Target, a HEPN domain-containing protein: MYESQELEFKNIHEAASEIRKIDVSEECVRIMSKKAVFLCIKLHNVRNAVANILKQEMISAKGDATVSQYTVNCAKENTDVLLMGTLSQYLCLISKMRLQGYYMGEKKAEYDAVASDIEKILKPRLQKK

Starting design, a 63-residue minibinder: GIEEEIVKLFLKFLKENGYKIEELRDEDLMNEVIAEFTIRDGVEKYGNEAFYVAYRYVKEALR

Folding the sequences together gives this model.
């Protein structure tokens, strides 16, 4: 038997501690630790356009998201959004959301706010203490 | 000014983490790295400005 064990990491430091035991470079530790912390983030009452972009960009980053079935047919104007992924995937998502608003030229503040809201949730997972 | 301070912080962050600016041609890596930068202590106070200053710097440097 491989003496397998289940592990769960609250932040990159816990993940880095275990990854370092596998005799890899510190660069590899830094990269891999951000892939070993999973979280789900729920956003409430997100405008359909933003929710669709969140889902598209999170899937592109290889994470996933759930939105209401009524988002497509516009039966409702807003939806809750459940995001699922690693810290690495969320970091990509944050940038993609900001750039979406930046290049669209309209409602940039809304996209910036979504990115900032996600950042606040991520920050304790990235802190060394 | 503020933009100059953010650029200094960004370059220090890249050096500390072993990233070279040329590696940021990879858009996925660039997006992850810039977001990680904006969340750091000492950078977060600049909010969205830190993100856009770093982004413009990378795009200009790799033009």
């Amino acid at each position: 038997m491989y003496e397998s064990q289940e592990l769960e990491f609250k932040n990159i430091h816990e993940a880095a501690s275990e990854i370092r035991k596998i005799d890899v470079s510190e660069e590899c530790v830094r990269i891999m630790s951000k892939k070993a912390v999973f979280l789900c983030i729920k956003l409430h009452n997100v405008r359909n356009a933003v929710a669709n972009i969140l889902k598209q960009e999170m899937i592109s980053a290889k994470g996933d998201a759930t939105v209401s079935q009524y988002t497509v047919n516009c039966a409702k104007e807003n939806t809750d959004v459940l995001l699922m992924g690693t810290l690495s995937q969320y970091l990509c998502l944050i940038s993609k959301m900001r750039l979406q608003g930046y290049y669209m030229g309209e409602k940039k503040a809304e996209y910036d706010a979504v990115a900032s809201d996600i950042e606040k949730i991520l920050k304790p997972r990235l802190q060394k203490k | 000014g503020i933009e100059e301070e953010i650029v200094k912080l960004f370059l220090k962050f890249l050096k500390e983490n072993g990233y070279k600016i040329e590696e940021l041609r990879d858009e996925d890596l660039m997006n992850e790295v810039i977001a990680e930068f904006t969340i750091r202590d000492g950078v977060e106070k600049y909010g969205n400005e830190a993100f856009y200053v770093a982004y413009r710097y990378v795009k200009e440097a790799l033009r």

The site is largely helical. The binder's third helix lies across target residues including Lys34, Leu91 and Leu126, and its fourth runs alongside the target's Arg98 to Tyr103. All structures and binding effects here are computed, not measured, and may be mistaken.

Each variant is compared with the parent, the best design so far. Substituted residues always belong to the binder, and the partners they touch to the target.

Asp41 pairs with Lys123, Tyr52 hydrogen-bonds to Asp112 and the Arg98 backbone, and Tyr55 meets Leu99 and Tyr103. Could leucine in place of Asp41 and Tyr55, with valine in place of Tyr52, give a tighter hold?

Prediction: No, a far looser hold. Those polar bonds vanish, Val52 reaches only Tyr102, and Leu55 just grazes Leu99. The smaller side chains probably cannot fill in for the rings, though no substitution is isolated.

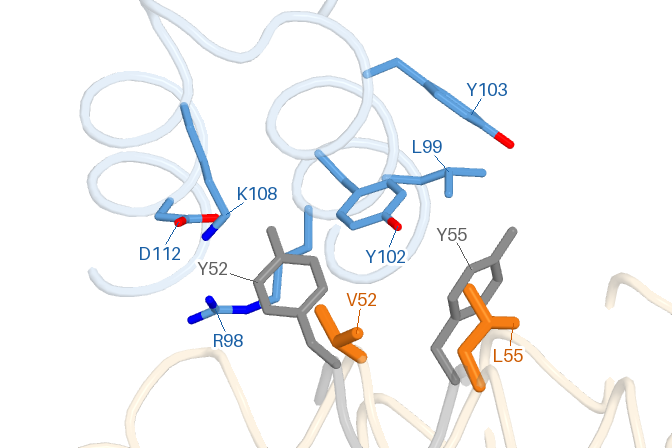
Valine in place of Tyr52 and leucine in place of Tyr55 near the target's Arg98, Tyr102 and Tyr103, with old side chains gray, new ones orange and target residues blue. Dashes in these pictures mark polar contacts in a single prediction; only those that persist from model to model count as bonds in the text.

Tyr55 rests on Leu99 and hydrogen-bonds to Tyr103. Up, down or flat: binding with phenylalanine in place of Tyr55?

Prediction: Flat, so the parent stays. Phe55 loses the hydrogen bond but lies against Leu99 and Tyr102, suggesting that the hydroxyl is dispensable.

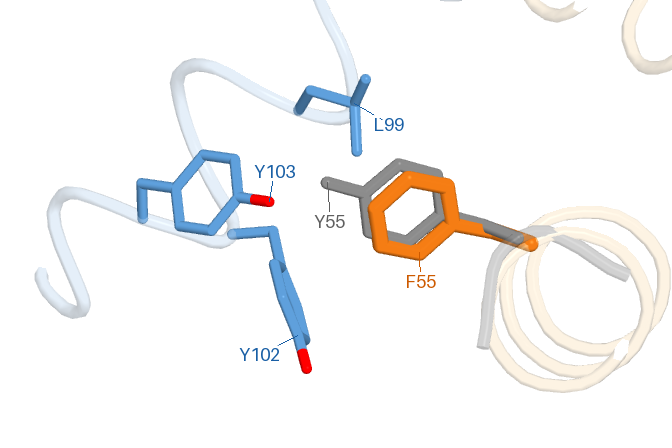
Phenylalanine in place of Tyr55, with the target's Leu99, Tyr102 and Tyr103.

Asn48 hydrogen-bonds to Arg98 and Ser116 and touches Asp112. True or false: with aspartate in place of Asn48, binding is less tight?

Prediction: False; it is tighter, and this variant becomes the parent. Asp48 forms a salt bridge with Arg98, which apparently outweighs both the lost Ser116 bond and the like charge of nearby Asp112.

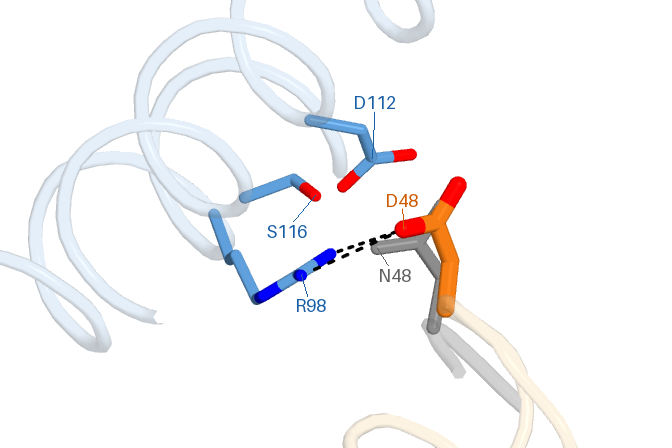
Aspartate in place of Asn48, with the target's Arg98, Asp112 and Ser116.

Asn31 touches Ser95 and bonds to it through the backbone. Does binding get worse or better with leucine in place of Asn31?

Prediction: Worse, most likely. Leu31 keeps that bond and adds Cys92 and Lys96, so its contacts do not explain the decline. Perhaps a greasy side chain suits this partly polar spot poorly.

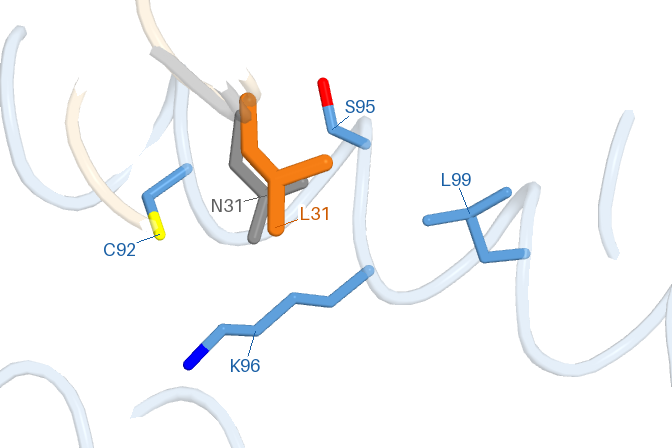
Leucine in place of Asn31, with the target's Cys92, Ser95 and Lys96.

Glu32 bonds to Lys34 and Ser88, Phe51 covers Ser95, Arg98 and Leu99, and Tyr52 spans Arg98, Tyr102, Lys108 and Asp112. With aspartate in place of Glu32, histidine in place of Phe51 and lysine in place of Tyr52, which way would binding move?

Prediction: Sharply downward. Asp32 keeps both bonds and His51 adds hydrogen bonds to Ser95 and Tyr102, but Lys52 retains only Tyr102. Losing the tyrosine is a plausible, unproven cause.

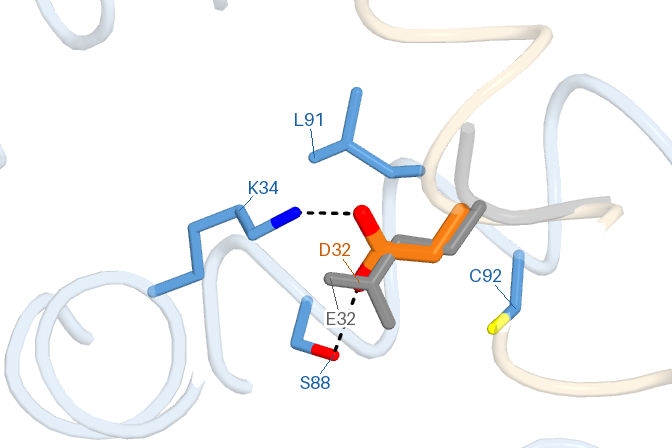
Aspartate in place of Glu32, with the target's Lys34, Ser88 and Leu91.

Glu23 sits near the like-charged Glu27, Glu32 pairs with Lys34, and Tyr52 bonds to Arg98 and Asp112. Could aspartate in place of Glu23, arginine in place of Glu32 and lysine in place of Tyr52 tighten the hold?

Prediction: No, it loosens greatly. Asp23 makes no lasting contact, Arg32 forfeits the bonds to Lys34 and Ser88, and Lys52 only brushes Tyr102. Either of the last two changes could be responsible.

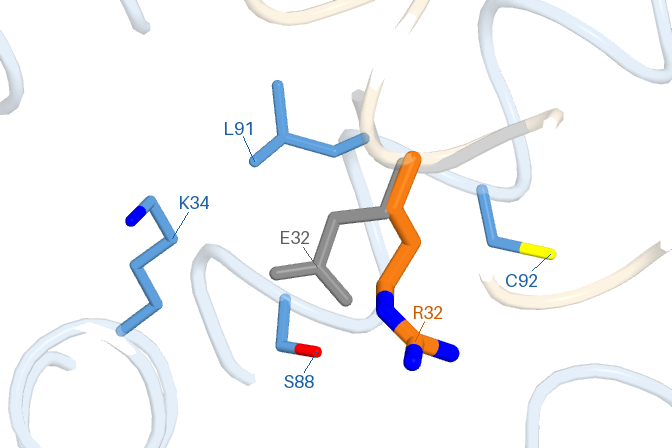
Arginine in place of Glu32, with the target's Lys34, Ser88 and Cys92.

Glu36 forms a salt bridge with Lys34 and touches Leu91. Up, down or flat: binding with arginine in place of Glu36?

Prediction: Far down. Arg36 reaches Leu126 but brings positive charge beside Lys34, and the binder's Tyr19 loses its hydrogen bond to that lysine. Attraction has probably become repulsion.

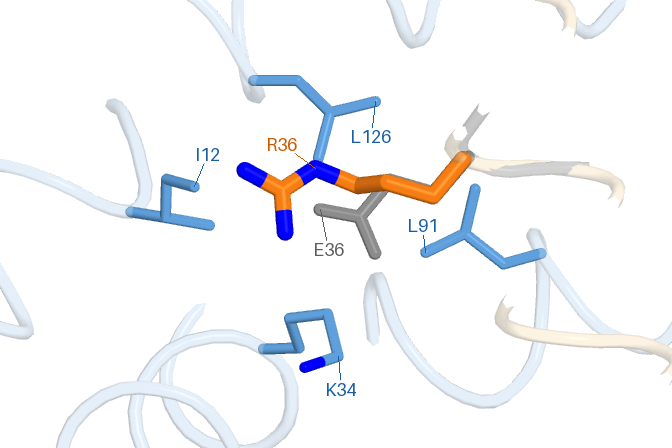
Arginine in place of Glu36, with the target's Lys34, Leu91 and Leu126.

Asp41 bonds to Lys123 and Gln127, Asp48 pairs with Arg98, and Ala54 has no regular partner. True or false: tyrosine in place of Asp41, glutamate in place of Asp48 and leucine in place of Ala54 together weaken binding?

Prediction: True, by a wide margin. Neither Tyr41 nor Leu54 engages the target, while Glu48 loses the salt bridge yet stays near Asp112. The longer acid may misplace its charge, though the other substitutions could contribute.

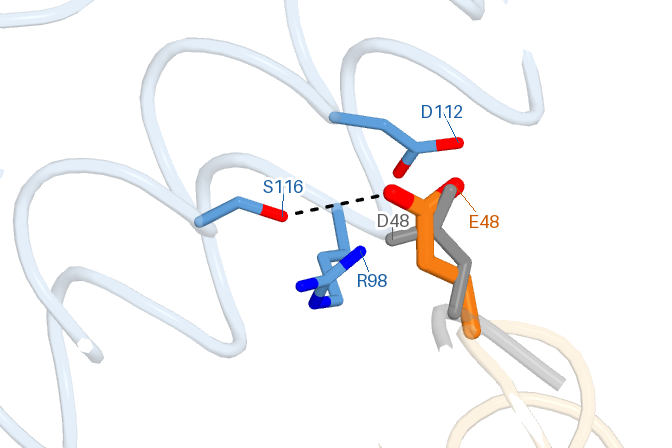
Glutamate in place of Asp48, with the target's Arg98, Asp112 and Ser116.

Lys20, in a loop, has no lasting contact with the target. Is binding worse or better with glutamate in place of Lys20?

Prediction: Most likely neither, and the parent stays. Glu20 also finds no partner, which probably explains why reversing this charge matters so little.

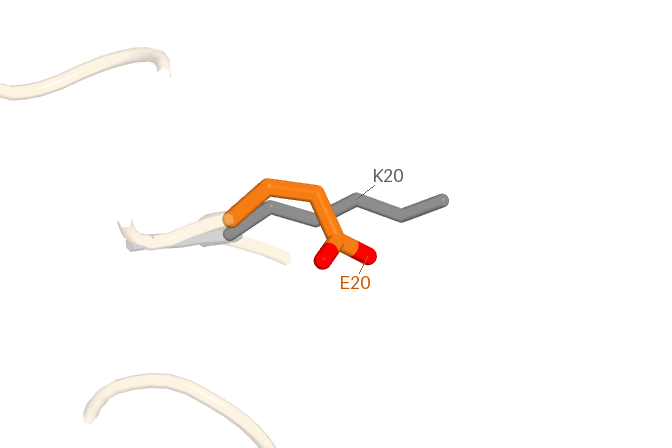
Glutamate in place of Lys20, with no target residue close enough to draw.

Glu23 lies near Glu27, Ala35 nestles against Leu91 and Ile94, and Tyr55 meets Leu99 and Tyr103. If the parent acquires serine in place of Glu23, valine in place of Ala35 and glutamine in place of Tyr55, where does binding go?

Prediction: Steeply downward. Ser23 hydrogen-bonds to Glu27 and Val35 adds Ser95, but Gln55 loses touch with the target, and the binder's Asn31 loses its backbone bond to Ser95. The missing ring or crowding by valine may be to blame.

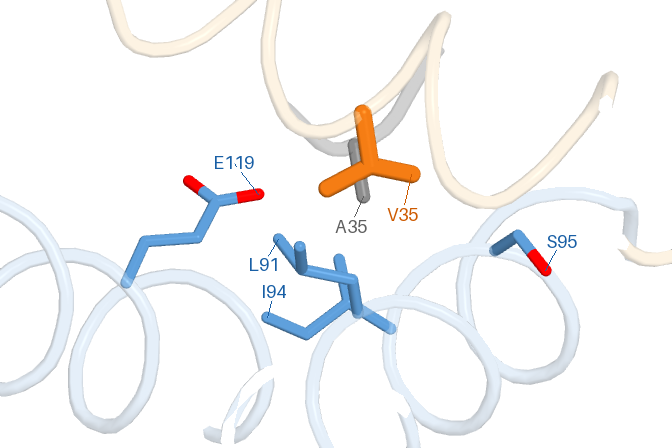
Valine in place of Ala35, with the target's Leu91, Ile94 and Ser95.

Asn17 bonds to Arg30 through its backbone. Could histidine in place of Asn17 give a tighter hold?

Prediction: No, the hold stays similar, and the parent is kept. His17 leans on Arg30 and preserves the bond, which needs no particular side chain.

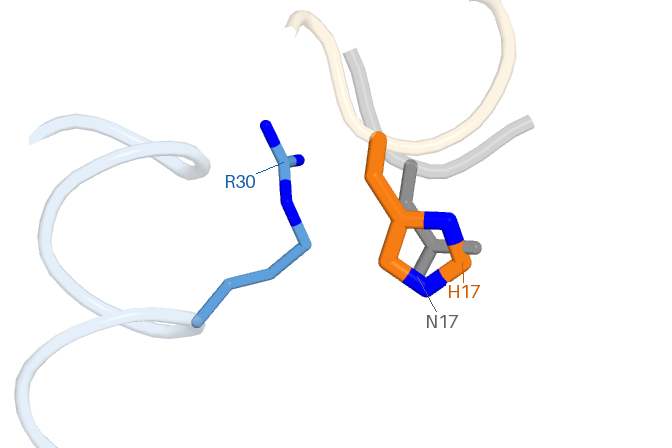
Histidine in place of Asn17, with the target's Arg30.

Ile39 sits among Glu119, Leu122, Lys123 and Leu126, Asp41 pairs with Lys123, and Tyr55 bonds to Tyr103. Up, down or flat: binding with methionine in place of Ile39, asparagine in place of Asp41 and phenylalanine in place of Tyr55?

Prediction: Down. Met39 trades Lys123 for Ile94, Asn41 only skims Lys123, and Phe55 keeps just Leu99. Since phenylalanine alone was tolerated earlier, suspicion falls more on the other two substitutions.

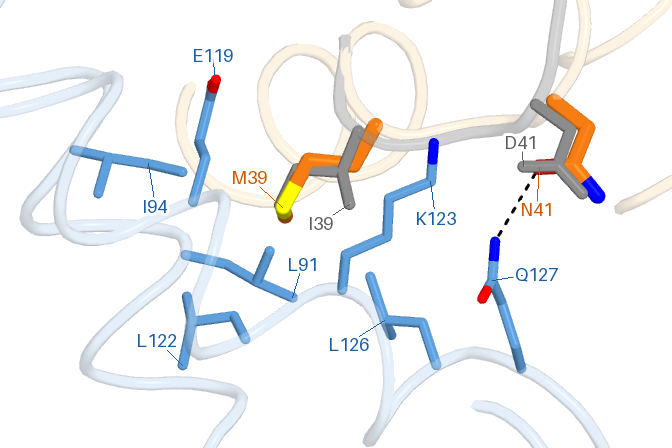
Methionine in place of Ile39 and asparagine in place of Asp41, with the target's Ile94, Lys123 and Leu126.

Tyr55 lies against Leu99 and bonds to Tyr103. True or false: isoleucine in place of Tyr55 makes binding less tight?

Prediction: True, much less tight. Ile55 still touches Leu99, but the Tyr103 bond goes. Phenylalanine shed that bond harmlessly, so the position seems to need a flat aromatic ring, beyond mere hydrophobicity.

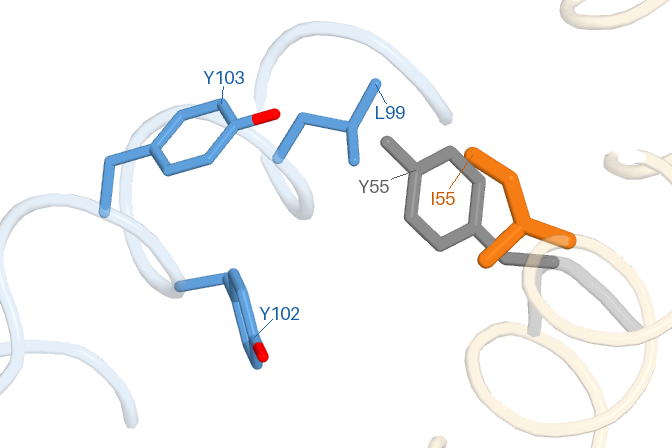
Isoleucine in place of Tyr55, with the target's Leu99, Tyr102 and Tyr103.

Ala35 touches Leu91 and Ile94, Ile39 meets Leu122 and Leu126, and Phe51 covers Arg98 and Leu99. Is binding worse or better with isoleucine in place of Ala35, lysine in place of Ile39 and arginine in place of Phe51?

Prediction: Far worse, most likely. The variant cannot be placed reliably on the target, so its contacts are unknown. Added bulk and positive charges at largely hydrophobic contacts plausibly disrupt the fit.

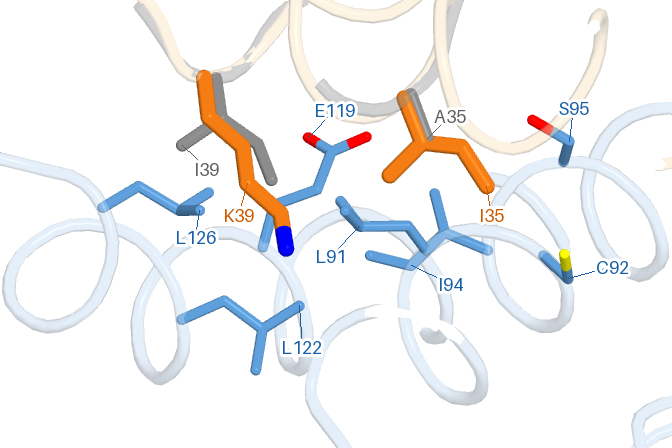
Lysine in place of Ile39 and isoleucine in place of Ala35, laid onto the parent's pose near the target's Leu91, Ile94 and Leu122.

Asn17 bonds to Arg30, Ile39 lies by Leu122 and Leu126, and Tyr52 bonds to Arg98 and Asp112. With glutamate in place of Asn17, methionine in place of Ile39 and lysine in place of Tyr52, which way would binding move?

Prediction: Downward. Glu17 gains a salt bridge with Lys128 and Met39 keeps isoleucine's partners, but Lys52 again holds only Tyr102. The binder's Glu32 also parts from Lys34, and these losses probably outweigh the gains.

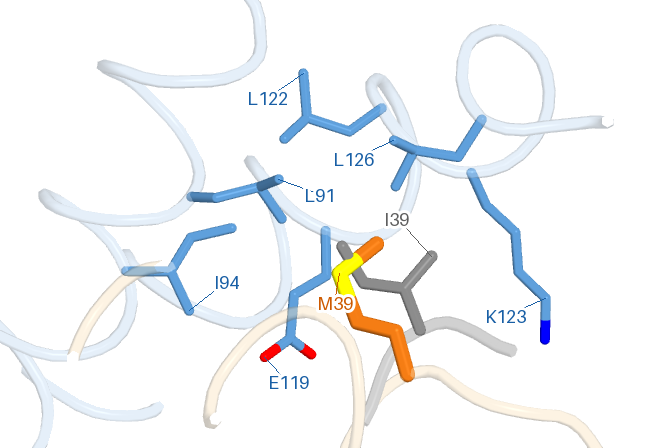
Methionine in place of Ile39, with the target's Glu119, Leu122, Lys123 and Leu126.

Glu32 pairs with Lys34, Asp41 pairs with Lys123, and Phe51 covers Ser95, Arg98 and Leu99. Could asparagine in place of Glu32, glutamine in place of Asp41 and valine in place of Phe51 tighten the hold?

Prediction: No, it becomes much looser. Asn32 hydrogen-bonds to Lys34 without a salt bridge, and Gln41 disengages. Val51 keeps its partners, but the binder's neighboring Tyr52 loses its Arg98 backbone bond. Lost charges and a smaller side chain may both contribute.

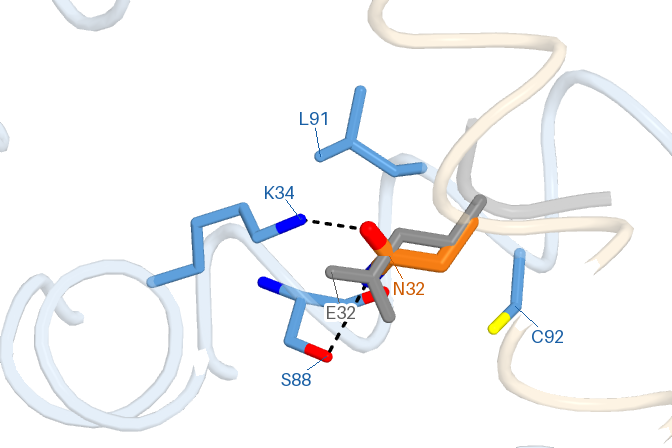
Asparagine in place of Glu32, with the target's Lys34, Ser88 and Leu91.

Glu5, Ile34 and Arg40 all lack stable contact with the target. Up, down or flat: binding with arginine in place of Glu5 and leucine in place of both Ile34 and Arg40?

Prediction: Up, and this variant becomes the parent. Leu40 settles against Leu126 and Gln127, Leu34 grazes Ser95, and Arg5 touches nothing. The binder's Ala35 gains a backbone bond to Ser95, while its Asp41 loses the Lys123 salt bridge. New hydrophobic contact may explain the gain, but no substitution is tested alone.

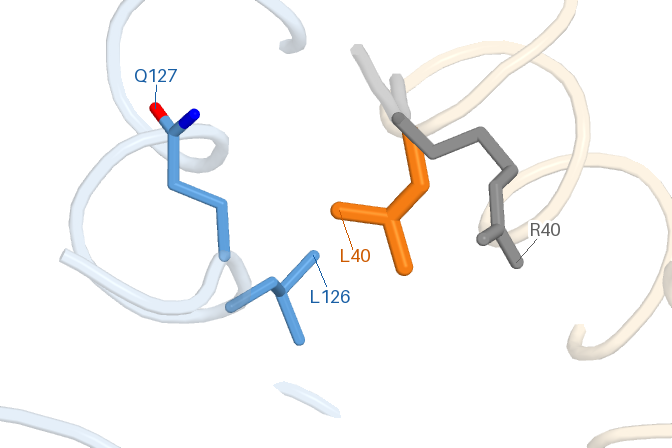
Leucine in place of Arg40, with the target's Leu126 and Gln127.

The best design overall carries Arg5, Leu34, Leu40 and Asp48, and is predicted, in a confidently modelled complex, to bind more tightly than the start: GIEERIVKLFLKFLKENGYKIEELRDEDLMNEVLAEFTILDGVEKYGDEAFYVAYRYVKEALR

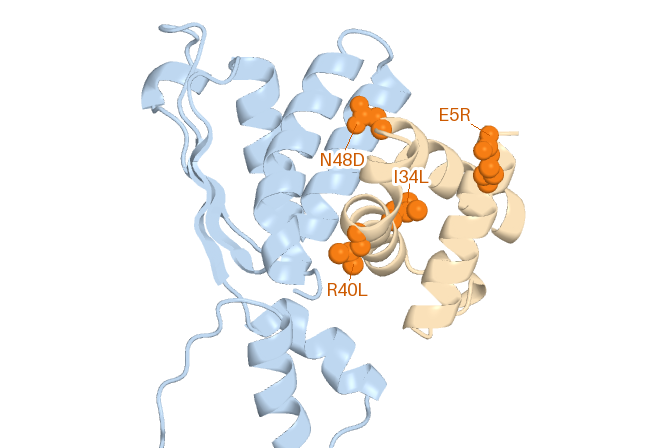
The whole final complex, with the target pale blue, the binder pale orange and side chains that differ from the start as orange spheres.

For this target, the predictions favor aromatic rings on the binder's fourth helix, facing the target's Arg98 to Tyr103. Binder position 55 accepts tyrosine or phenylalanine. Phe51 and Tyr52 look worth keeping, although they are only replaced alongside other residues.

They also favor acids opposite the target's positive charges: Asp48 for Arg98 and Glu36 for Lys34, with Glu32 bonding to Ser88. Less certainly, they favor small Ala35 against the target's Leu91 and Ile94, and hydrophobic Ile39 and Leu40 near its Leu126. Binder positions 17 and 20 show some freedom.

The changes they discourage are positive charge beside the target's Lys34, leucine at binder position 31, and non-aromatic side chains at binder positions 52 and 55.